The starting design is a nanobody of 118 residues, modelled against RuvA, a subunit of the Holliday junction branch migration complex from Bacillota. It sits mainly on helices near the target's C-terminus, using framework residues as well as all three CDR loops.

Target sequence: MYAYIIGDVKAIYDGEIILENNGIGYRIFSSLSTISEINTYETYKIYTEYIQRDDGVYLYGFSSEEELEFFKKLTKVSSIGPKAAISLLSTLSVNDLKYSIYNNDLDNLTKAPGIGKKSAGRIILELKDKIDLDFTTPDEKTIENPSMDKDFAVEALVNLGYVKNEVEKVINKMDYNNLQLEEIIKLAMKTLENKR

Starting design: ELQLVESGGGLVQAGGSLTVSCAASGRISGIDILGWSRQAPGKERELVAVILRDGSIVYADTVKGRFTISRDNAKNTLYLQMNSLKPEDTAMYYCAAVELRGGVNIYWGQGTQVTVSG

Modelled complex:
């Protein structure tokens, strides 16, 4: 039906986006991964899949073609419906899903709500020969060293135009044990600009 | 590799307005920090404004209330609307995109000149 819709996000609810185009508000069900990339009152291109079910007609959509294509692959698995596919894409990235399938990692797949070992096994069985690992040998890059996070934050802020000494003073005073690098940068920038 | 191309710079009288644009070769909705920096002759590059991934906006004090940053994710374009321009706003304006996955990856445009006379 619709390959994509370009429109304004008017509302975001749990698991769904209201995307307005030319006076029409499309109710689009999506993953938390896509929802985390969008903001209300901004314009987005959402790639869509139209699915007819016994209880109605549903529009599913994602911010990337890769996520949509993987959603379509997941829903072709006989025990996996759209809700389960959304759960998987909300819990794991497309790359994490591909590597979990490639490595027979049932435990990783079962982290998704509603996915038991039987469903995970069927996903692996039916999709293992259908996934395309584009090039990079998968290496889950987890930055667990807080001093590397600090160095990355300083590097980003200095490159954007902040003075290194001022950046280091702000970042060195932060307790970032529970903060991701992105959040460290956000808080540091707000501190640097709000000290007036 | 993301490419950024600025446009819209020019000569403007003090008190005037100008909008500069930055077209990206790829999707900008997933970029961690999108923004504008500027470099005046003989000065260090300085931050002007950024949009963070969550939509939060941070302005430099020197432009707060006069400049507005915005983006159009469907067109992969970043904007800076500059009002009440002052001679000290004269600079080369650079678009920047920062990715924070697997390290710090920073992409810069070649810049667009904004000159404020008077």
């Amino acid at each position: 039906m619709y390959a994509y819709i370009i429109g304004d996000v008017k509302a975001i609810y749990d698991g769904e986006i209201i995307l307005e185009n030319n006076g029409i508000g499309y109710r689009i069900f999506s993953s938390l991964s896509t929802i985390s990339e969008i903001n209300t009152y901004e314009t987005y291109k959402i790639y869509t899949e139209y699915i007819q079910r016994d209880d109605g007609v549903y529009l599913y959509g994602f911010s990337s073609e890769e996520e949509l294509e993987f959603f379509k692959k997941l829903t072709k698995v006989s025990s996996i419906g759209p809700k389960a596919a959304i759960s998987l894409l909300s819990t794991l990235s497309v790359n994490d899903l591909k590597y979990s399938i490639y490595n027979n990692d049932l435990d990783n797949l079962t982290k998704a709500p509603g996915i038991g070992k039987k469903s995970a096994g069927r996903i692996i069985l039916e999709l293992k020969d259908k996934i395309d690992l584009d090039f990079t040998t998968p290496d889950e890059k987890t930055i667990e060293n807080p001093s590397m996070d600090k160095d990355f934050a300083v590097e980003a802020l200095v490159n954007l135009g902040y003075v290194k000494n001022e950046v280091e003073k702000v970042i060195n005073k932060m307790d970032y044990n529970n903060l991701q690098l992105e959040e460290i940068i956000k808080l540091a920038m707000k501190t640097l600009e709000n000290k007036r | 590799e993301l490419q950024l191309v600025e446009s819209g710079g020019g000569l403007v009288q003090a008190g005037g307005s100008l909008t500069v644009s930055c077209a990206a070769s790829g999707r900008i909705s997933g970029i961690d920090i999108l923004g504008w920096s500027r470099q005046a002759p003989g000065k260090e590059r300085e931050l002007v404004a950024v949009i963070l991934r969550d939509g939060s906006i941070v302005y430099a004090d020197t432009v707060k209330g006069r400049f507005t940053i915005s983006r159009d994710n469907a067109k992969n374009t970043l904007y800076l609307q500059m009002n009440s321009l002052k001679p000290e706003d004269t600079a080369m304006y650079y678009c920047a995109a920062v990715e924070l996955r697997g390290g710090v990856n920073i992409y810069w445009g070649q810049g667009t000149q904004v000159t404020v006379s008077g």

Numbering runs sequentially along each chain and follows no antibody scheme. The binder's Ile33, Val50, Val58, Leu100 and Trp108 cover a nonpolar surface that includes the target's Leu160, Leu181, Ile185 and Met189. Beside it lie the target's charged Glu182, Lys186, Lys190 and Glu193. All structures here, and all verdicts on whether a substitution helps, harms or preserves binding, are computed rather than measured.

Trial 1. What does V58A, in CDR2, do to the starting design?

Prediction: The modelled interaction gets weaker. The binder's Val58 rests against the target's Met189, Lys190 and Glu193. Alanine is probably too short to cover that surface, but the variant cannot be placed reliably, so its contacts are unknown. The starting design remains the running best.

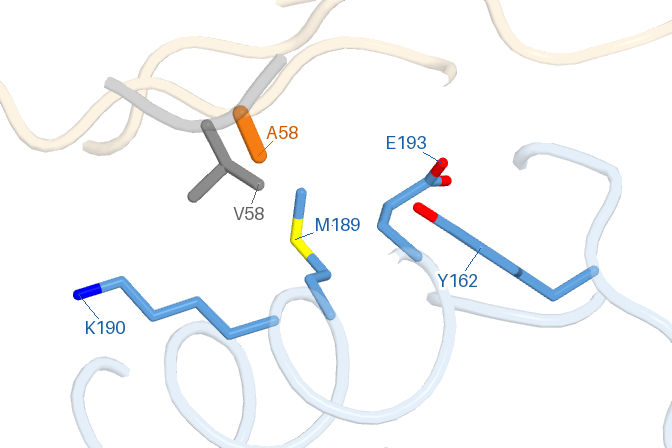
V58A near the target's Tyr162, Met189, Lys190 and Glu193, with the old side chain in gray, the new one in orange and target residues in blue. Here and below, any dashes link polar atoms that lie close in one sampled model; the text counts only contacts that most of the models share.

Trial 2. How does the design respond to S56D, also in CDR2?

Prediction: The modelled interaction gets stronger. The binder's Ser56 hydrogen-bonds to the target's Lys186, whereas aspartate lies against that lysine and forms a salt bridge. Pairing opposite charges plausibly outweighs the loss of contact between the binder's Ile33 and the target's Leu160. S56D is carried forward.

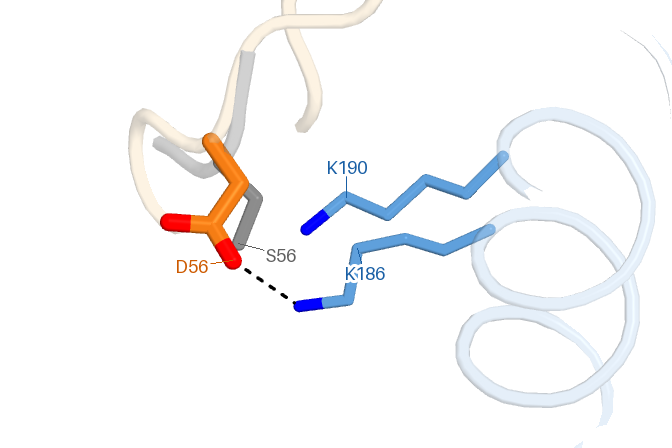
S56D with the target's Lys186 and Lys190.

Trial 3. What follows when D32N is made in CDR1?

Prediction: This substitution strengthens the modelled interaction. The binder's Asp32 holds a negative charge close to the target's Glu182. Asparagine, similar in size but neutral, hydrogen-bonds to that glutamate, likely turning repulsion into attraction. The binder's Ala74 also gains contact with the target's Thr43, including a backbone hydrogen bond. D32N joins S56D in the running best.

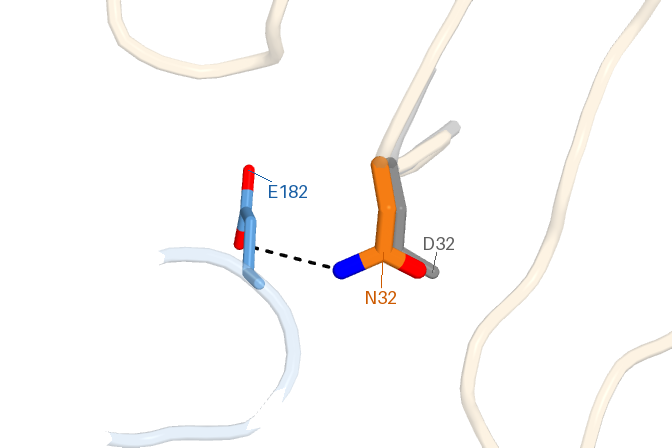
D32N beside the target's Glu182.

Trial 4. What is the effect of I33W, at the next CDR1 position?

Prediction: The modelled interaction becomes far weaker. The binder's Ile33 leans on the target's Ile185. Tryptophan additionally reaches the target's Leu160, Met189 and Glu182, hydrogen-bonding to the last, but the binder shifts and its Ser29 loses the target's Glu37 and Tyr44. The large ring seems to win local contacts at the expense of the overall fit. Ile33 stays.

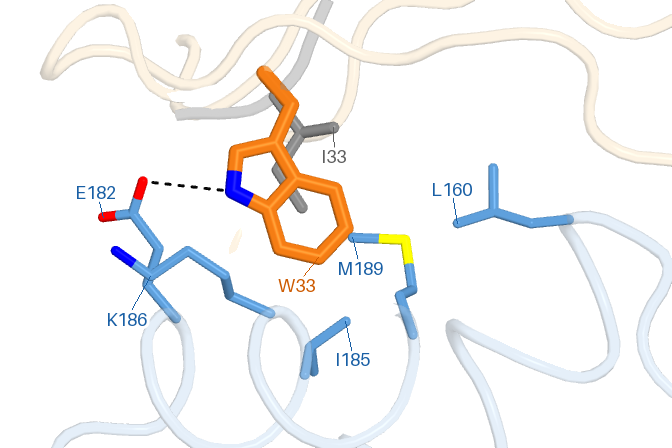
I33W among the target's Leu160, Glu182, Ile185, Lys186 and Met189, with the old binder overlaid on the new pose.

Trial 5. How does G103I, in CDR3, compare with the running best?

Prediction: It gives a weaker modelled interaction. Glycine and isoleucine both only graze the target's Phe152, so the added bulk buys little packing. Elsewhere the binder's Asp61 meets the target's Arg196 but also nears the like-charged Glu193. The local contacts do not explain the loss, though the loop may need glycine's backbone freedom. Gly103 is retained.

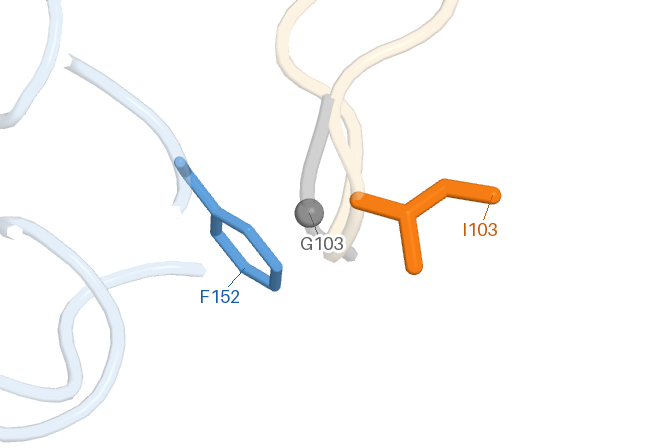
G103I with the target's Phe152.

Trial 6. What happens with G30N, in CDR1?

Prediction: The modelled interaction is about the same. The binder's Gly30 hardly reaches the target's Glu37, while asparagine settles against it, and the binder's Arg27 picks up the target's Ser64. These polar contacts, away from the main nonpolar surface, apparently add little. The substitution is not kept.

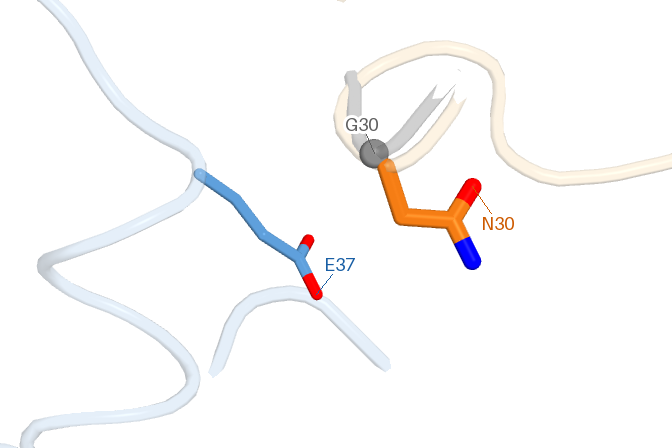
G30N next to the target's Glu37.

Trial 7. How does the design fare with E99F, in CDR3?

Prediction: A stronger modelled interaction results. Neither glutamate nor phenylalanine keeps a consistent contact with the target in this comparison. The binder's Ser29 loses its hydrogen bond to the target's Glu37, and the binder's Ala74 parts from the target's Thr43, so the contacts do not account for the gain. An effect on loop shape or overall charge is possible. E99F enters the running best alongside S56D and D32N.

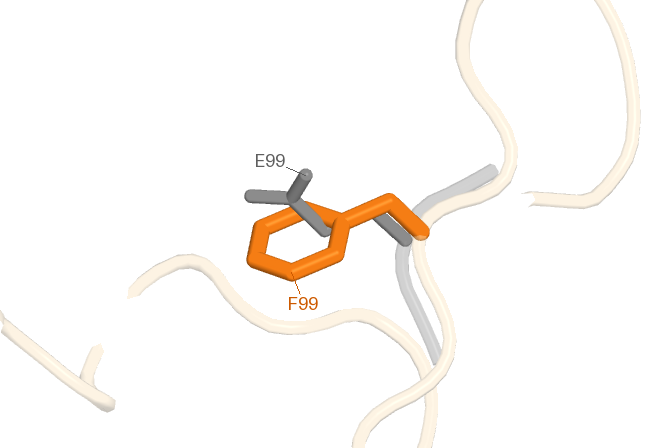
E99F, with no target residue close enough to be drawn.

Trial 8. What does G103R do in CDR3?

Prediction: The modelled interaction gets much weaker. Arginine, like glycine, only brushes the target's Phe152, and the binder changes its pose. Since both a nonpolar and a charged replacement do poorly, this position may rely on a backbone shape or tight space suited to glycine. The running best is unchanged.

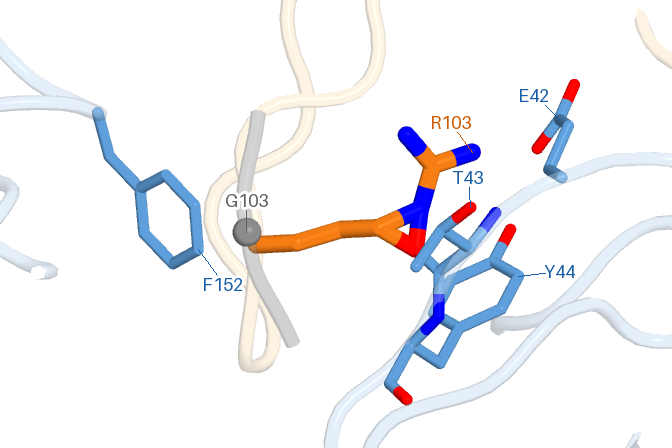
G103R with the target's Glu42, Thr43, Tyr44 and Phe152, the old binder superimposed on the new pose.

Trial 9. What comes of N32Y, in CDR1?

Prediction: It weakens the modelled interaction greatly. The binder's Asn32 touches and hydrogen-bonds to the target's Glu182. Tyrosine lies against the target's Leu181 and Glu182 and bonds to the glutamate's backbone, while the binder moves. Taken with the aspartate result, this suggests that the site suits a side chain that is both compact and neutral. Asn32 stays.

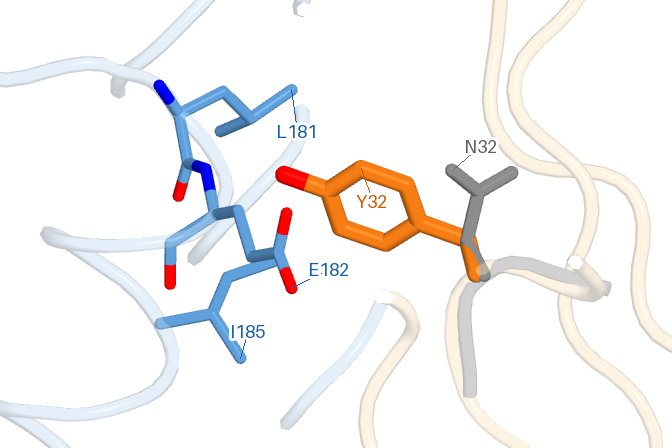
N32Y near the target's Leu181, Glu182 and Ile185, with the old binder overlaid on the new pose.

Trial 10. How does Y59K, in CDR2, affect the design?

Prediction: The modelled interaction holds roughly steady. Tyrosine and lysine each make only glancing contact with the target's Glu193. No salt bridge appears, which may be why the opposite charge brings no benefit. The running best keeps Tyr59.

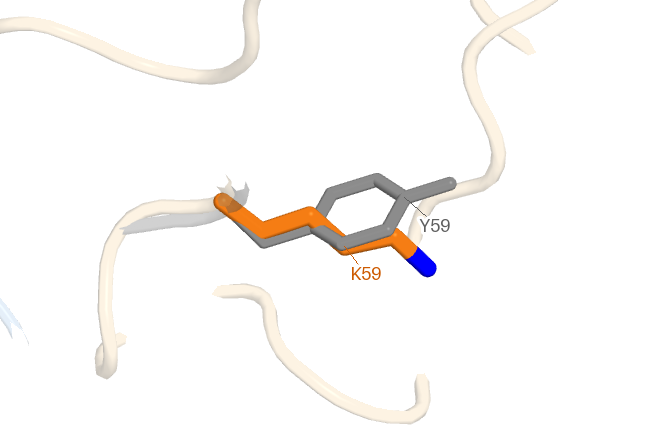
Y59K, with the old binder overlaid on the new pose and no target residue near enough to draw.

Trial 11. What is the result of S29K, in CDR1?

Prediction: There is little change in the modelled interaction. The binder's Ser29 rests on the target's Tyr44, whereas lysine just skims the target's Leu133. The binder's Arg27 and Phe99 gain contact with the target's Tyr102, and the binder's Arg53 forms a salt bridge with the target's Asp134. These peripheral contacts seem to be exchangeable with little net effect. S29K is not carried forward.

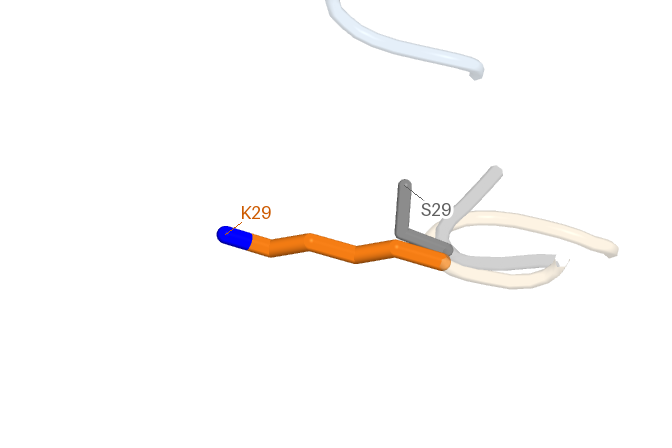
S29K, with the old binder superimposed on the new pose and no target residue within drawing range.

Trial 12. How does L100I, in CDR3, turn out?

Prediction: The modelled interaction weakens. The binder's Leu100 lies across the target's Leu181, Glu182 and Ile185. Isoleucine keeps Leu181 and meets the target's Phe152 but gives up the others. The binder's Leu47 and Val98 gain packing, although Leu47 loses a backbone hydrogen bond to the target's Leu160. Leucine and isoleucine are isomers, so shape is the likely cause. Leu100 remains.

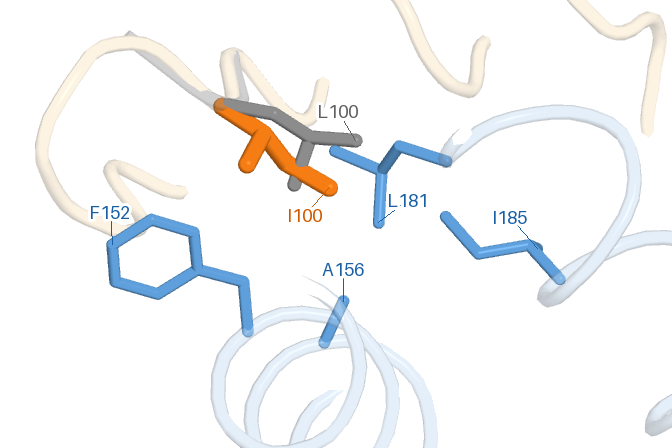
L100I among the target's Phe152, Ala156, Leu181 and Ile185, with the old binder overlaid on the new pose.

Trial 13. What does L100V do at the same position?

Prediction: Here too the modelled interaction is weaker. Of leucine's partners on the target, valine retains only Leu181. The binder's Val98 gains the target's Leu160, while the binder's Val58 loses the target's Lys190. Valine and isoleucine both branch close to the backbone, and leucine's more distant branch probably lets it reach the target's Ile185. The running best keeps leucine.

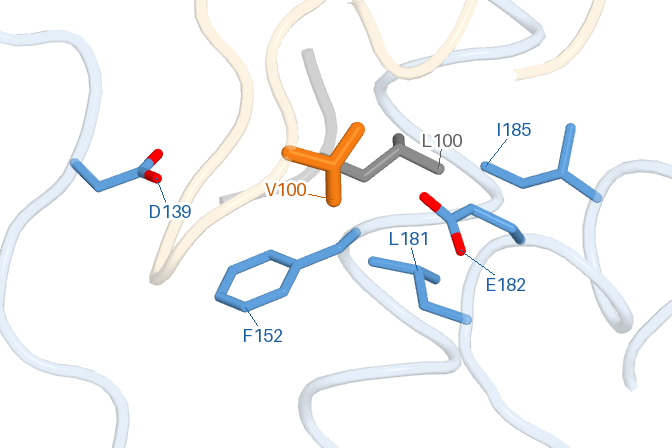
L100V with the target's Asp139, Phe152, Leu181, Glu182 and Ile185.

Trial 14. How does the running best respond to V58M, in CDR2?

Prediction: Its modelled interaction gets weaker. Methionine keeps valine's contacts with the target's Met189 and Lys190 and adds Lys186. However, the binder's Asp56 loses a salt bridge to the target's Lys190, and the binder's Asp61 approaches the target's negative Glu193. The longer side chain may disturb the surrounding charge pairing. V58M is set aside.

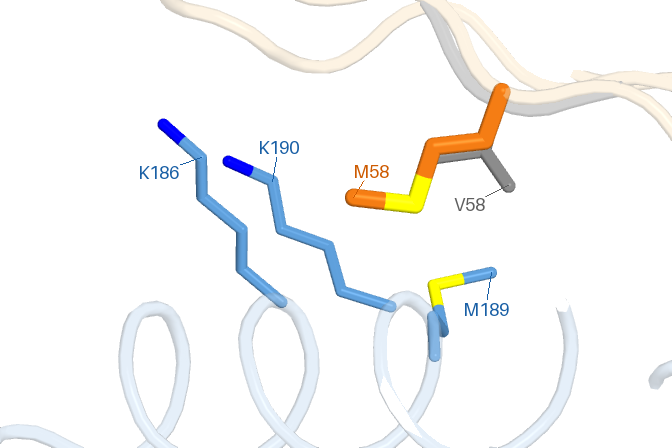
V58M beside the target's Lys186, Met189 and Lys190, the old binder superimposed on the new pose.

Trial 15. What happens with V58W at that site?

Prediction: The modelled interaction is far weaker. Valine sits against the target's Met189 and Lys190, but the tryptophan variant yields no dependable placement from which to read contacts. With alanine, methionine and tryptophan all falling short, the site appears to suit something close to valine in size and shape. Val58 stays.

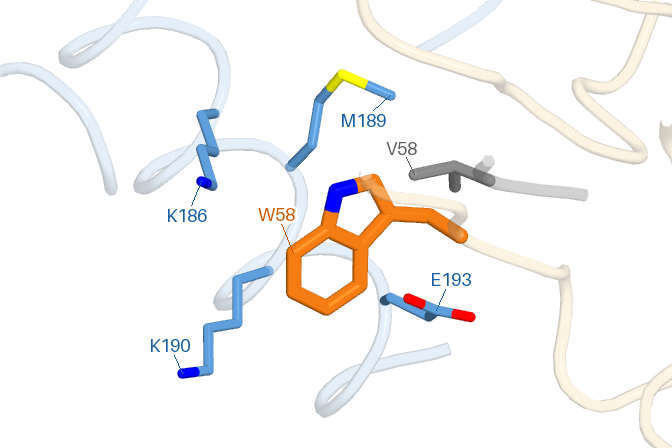
V58W with the target's Lys186, Met189, Lys190 and Glu193.

Trial 16. What is the effect of L52F, in CDR2?

Prediction: The modelled interaction grows stronger. The binder's Leu52 rests on the target's Lys186 alone, whereas phenylalanine spreads over the target's Glu182, Ile185, Lys186 and Met189. The pose shifts, and the binder's Leu47 trades packing against the target's Leu160 for Met189. The flat ring probably covers this helix face better, including the carbon stems of its charged side chains. L52F is carried forward.

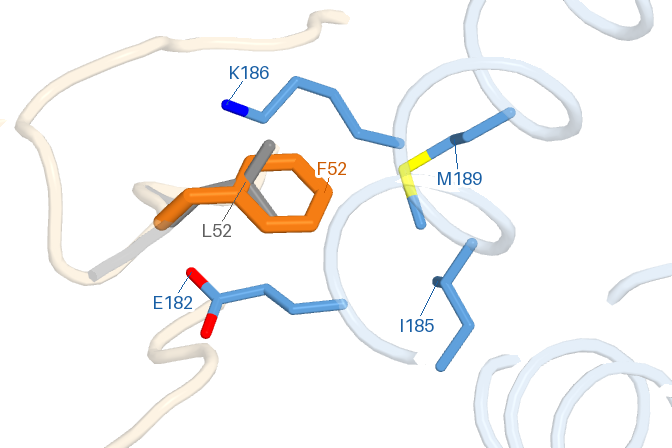
L52F with the target's Glu182, Ile185, Lys186 and Met189, the old binder overlaid on the new pose.

The best design overall is D32N+L52F+S56D+E99F. Its modelled interaction is far stronger than that of the starting design, and its interface is predicted with confidence.

Final design: ELQLVESGGGLVQAGGSLTVSCAASGRISGINILGWSRQAPGKERELVAVIFRDGDIVYADTVKGRFTISRDNAKNTLYLQMNSLKPEDTAMYYCAAVFLRGGVNIYWGQGTQVTVSG

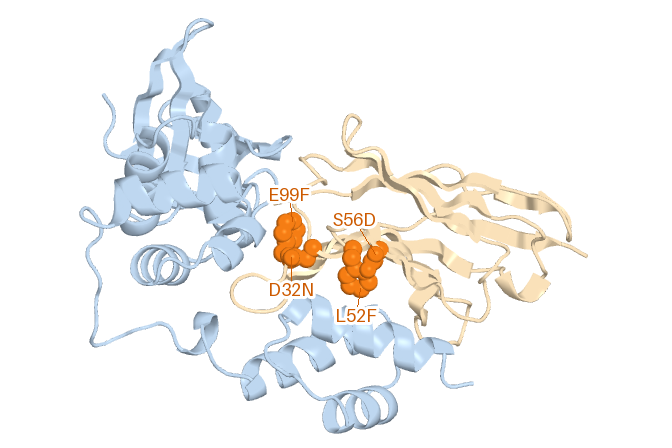
The whole final complex, with the target in pale blue, the binder in pale orange and the side chains of D32N+L52F+S56D+E99F as orange spheres.

Against this target, the predictions favor a binder that closely fits the helix running from Leu181 to Glu193. On the binder, that means an aromatic ring at position 52, valine at 58, isoleucine at 33 and leucine at 100. They also favor a small neutral hydrogen-bonding residue at 32, facing the target's Glu182, and an acid at 56, which joins the binder's Asp54 in pairing with the target's Lys186. Glycine is preferred at 103 and phenylalanine at 99 for less certain reasons, although Phe99 touches the target's Leu32 in the final model. The binder's Ser37, Leu47 and Trp108 hold the region around the target's Leu160, but no trial varies them.

The predictions are largely indifferent to the substitutions tried at binder positions 29, 30 and 59. They disfavor a negative charge at 32, large rings at 32, 33 or 58, a shorter or longer side chain at 58, branching close to the backbone at 100, and bulky replacements for Gly103.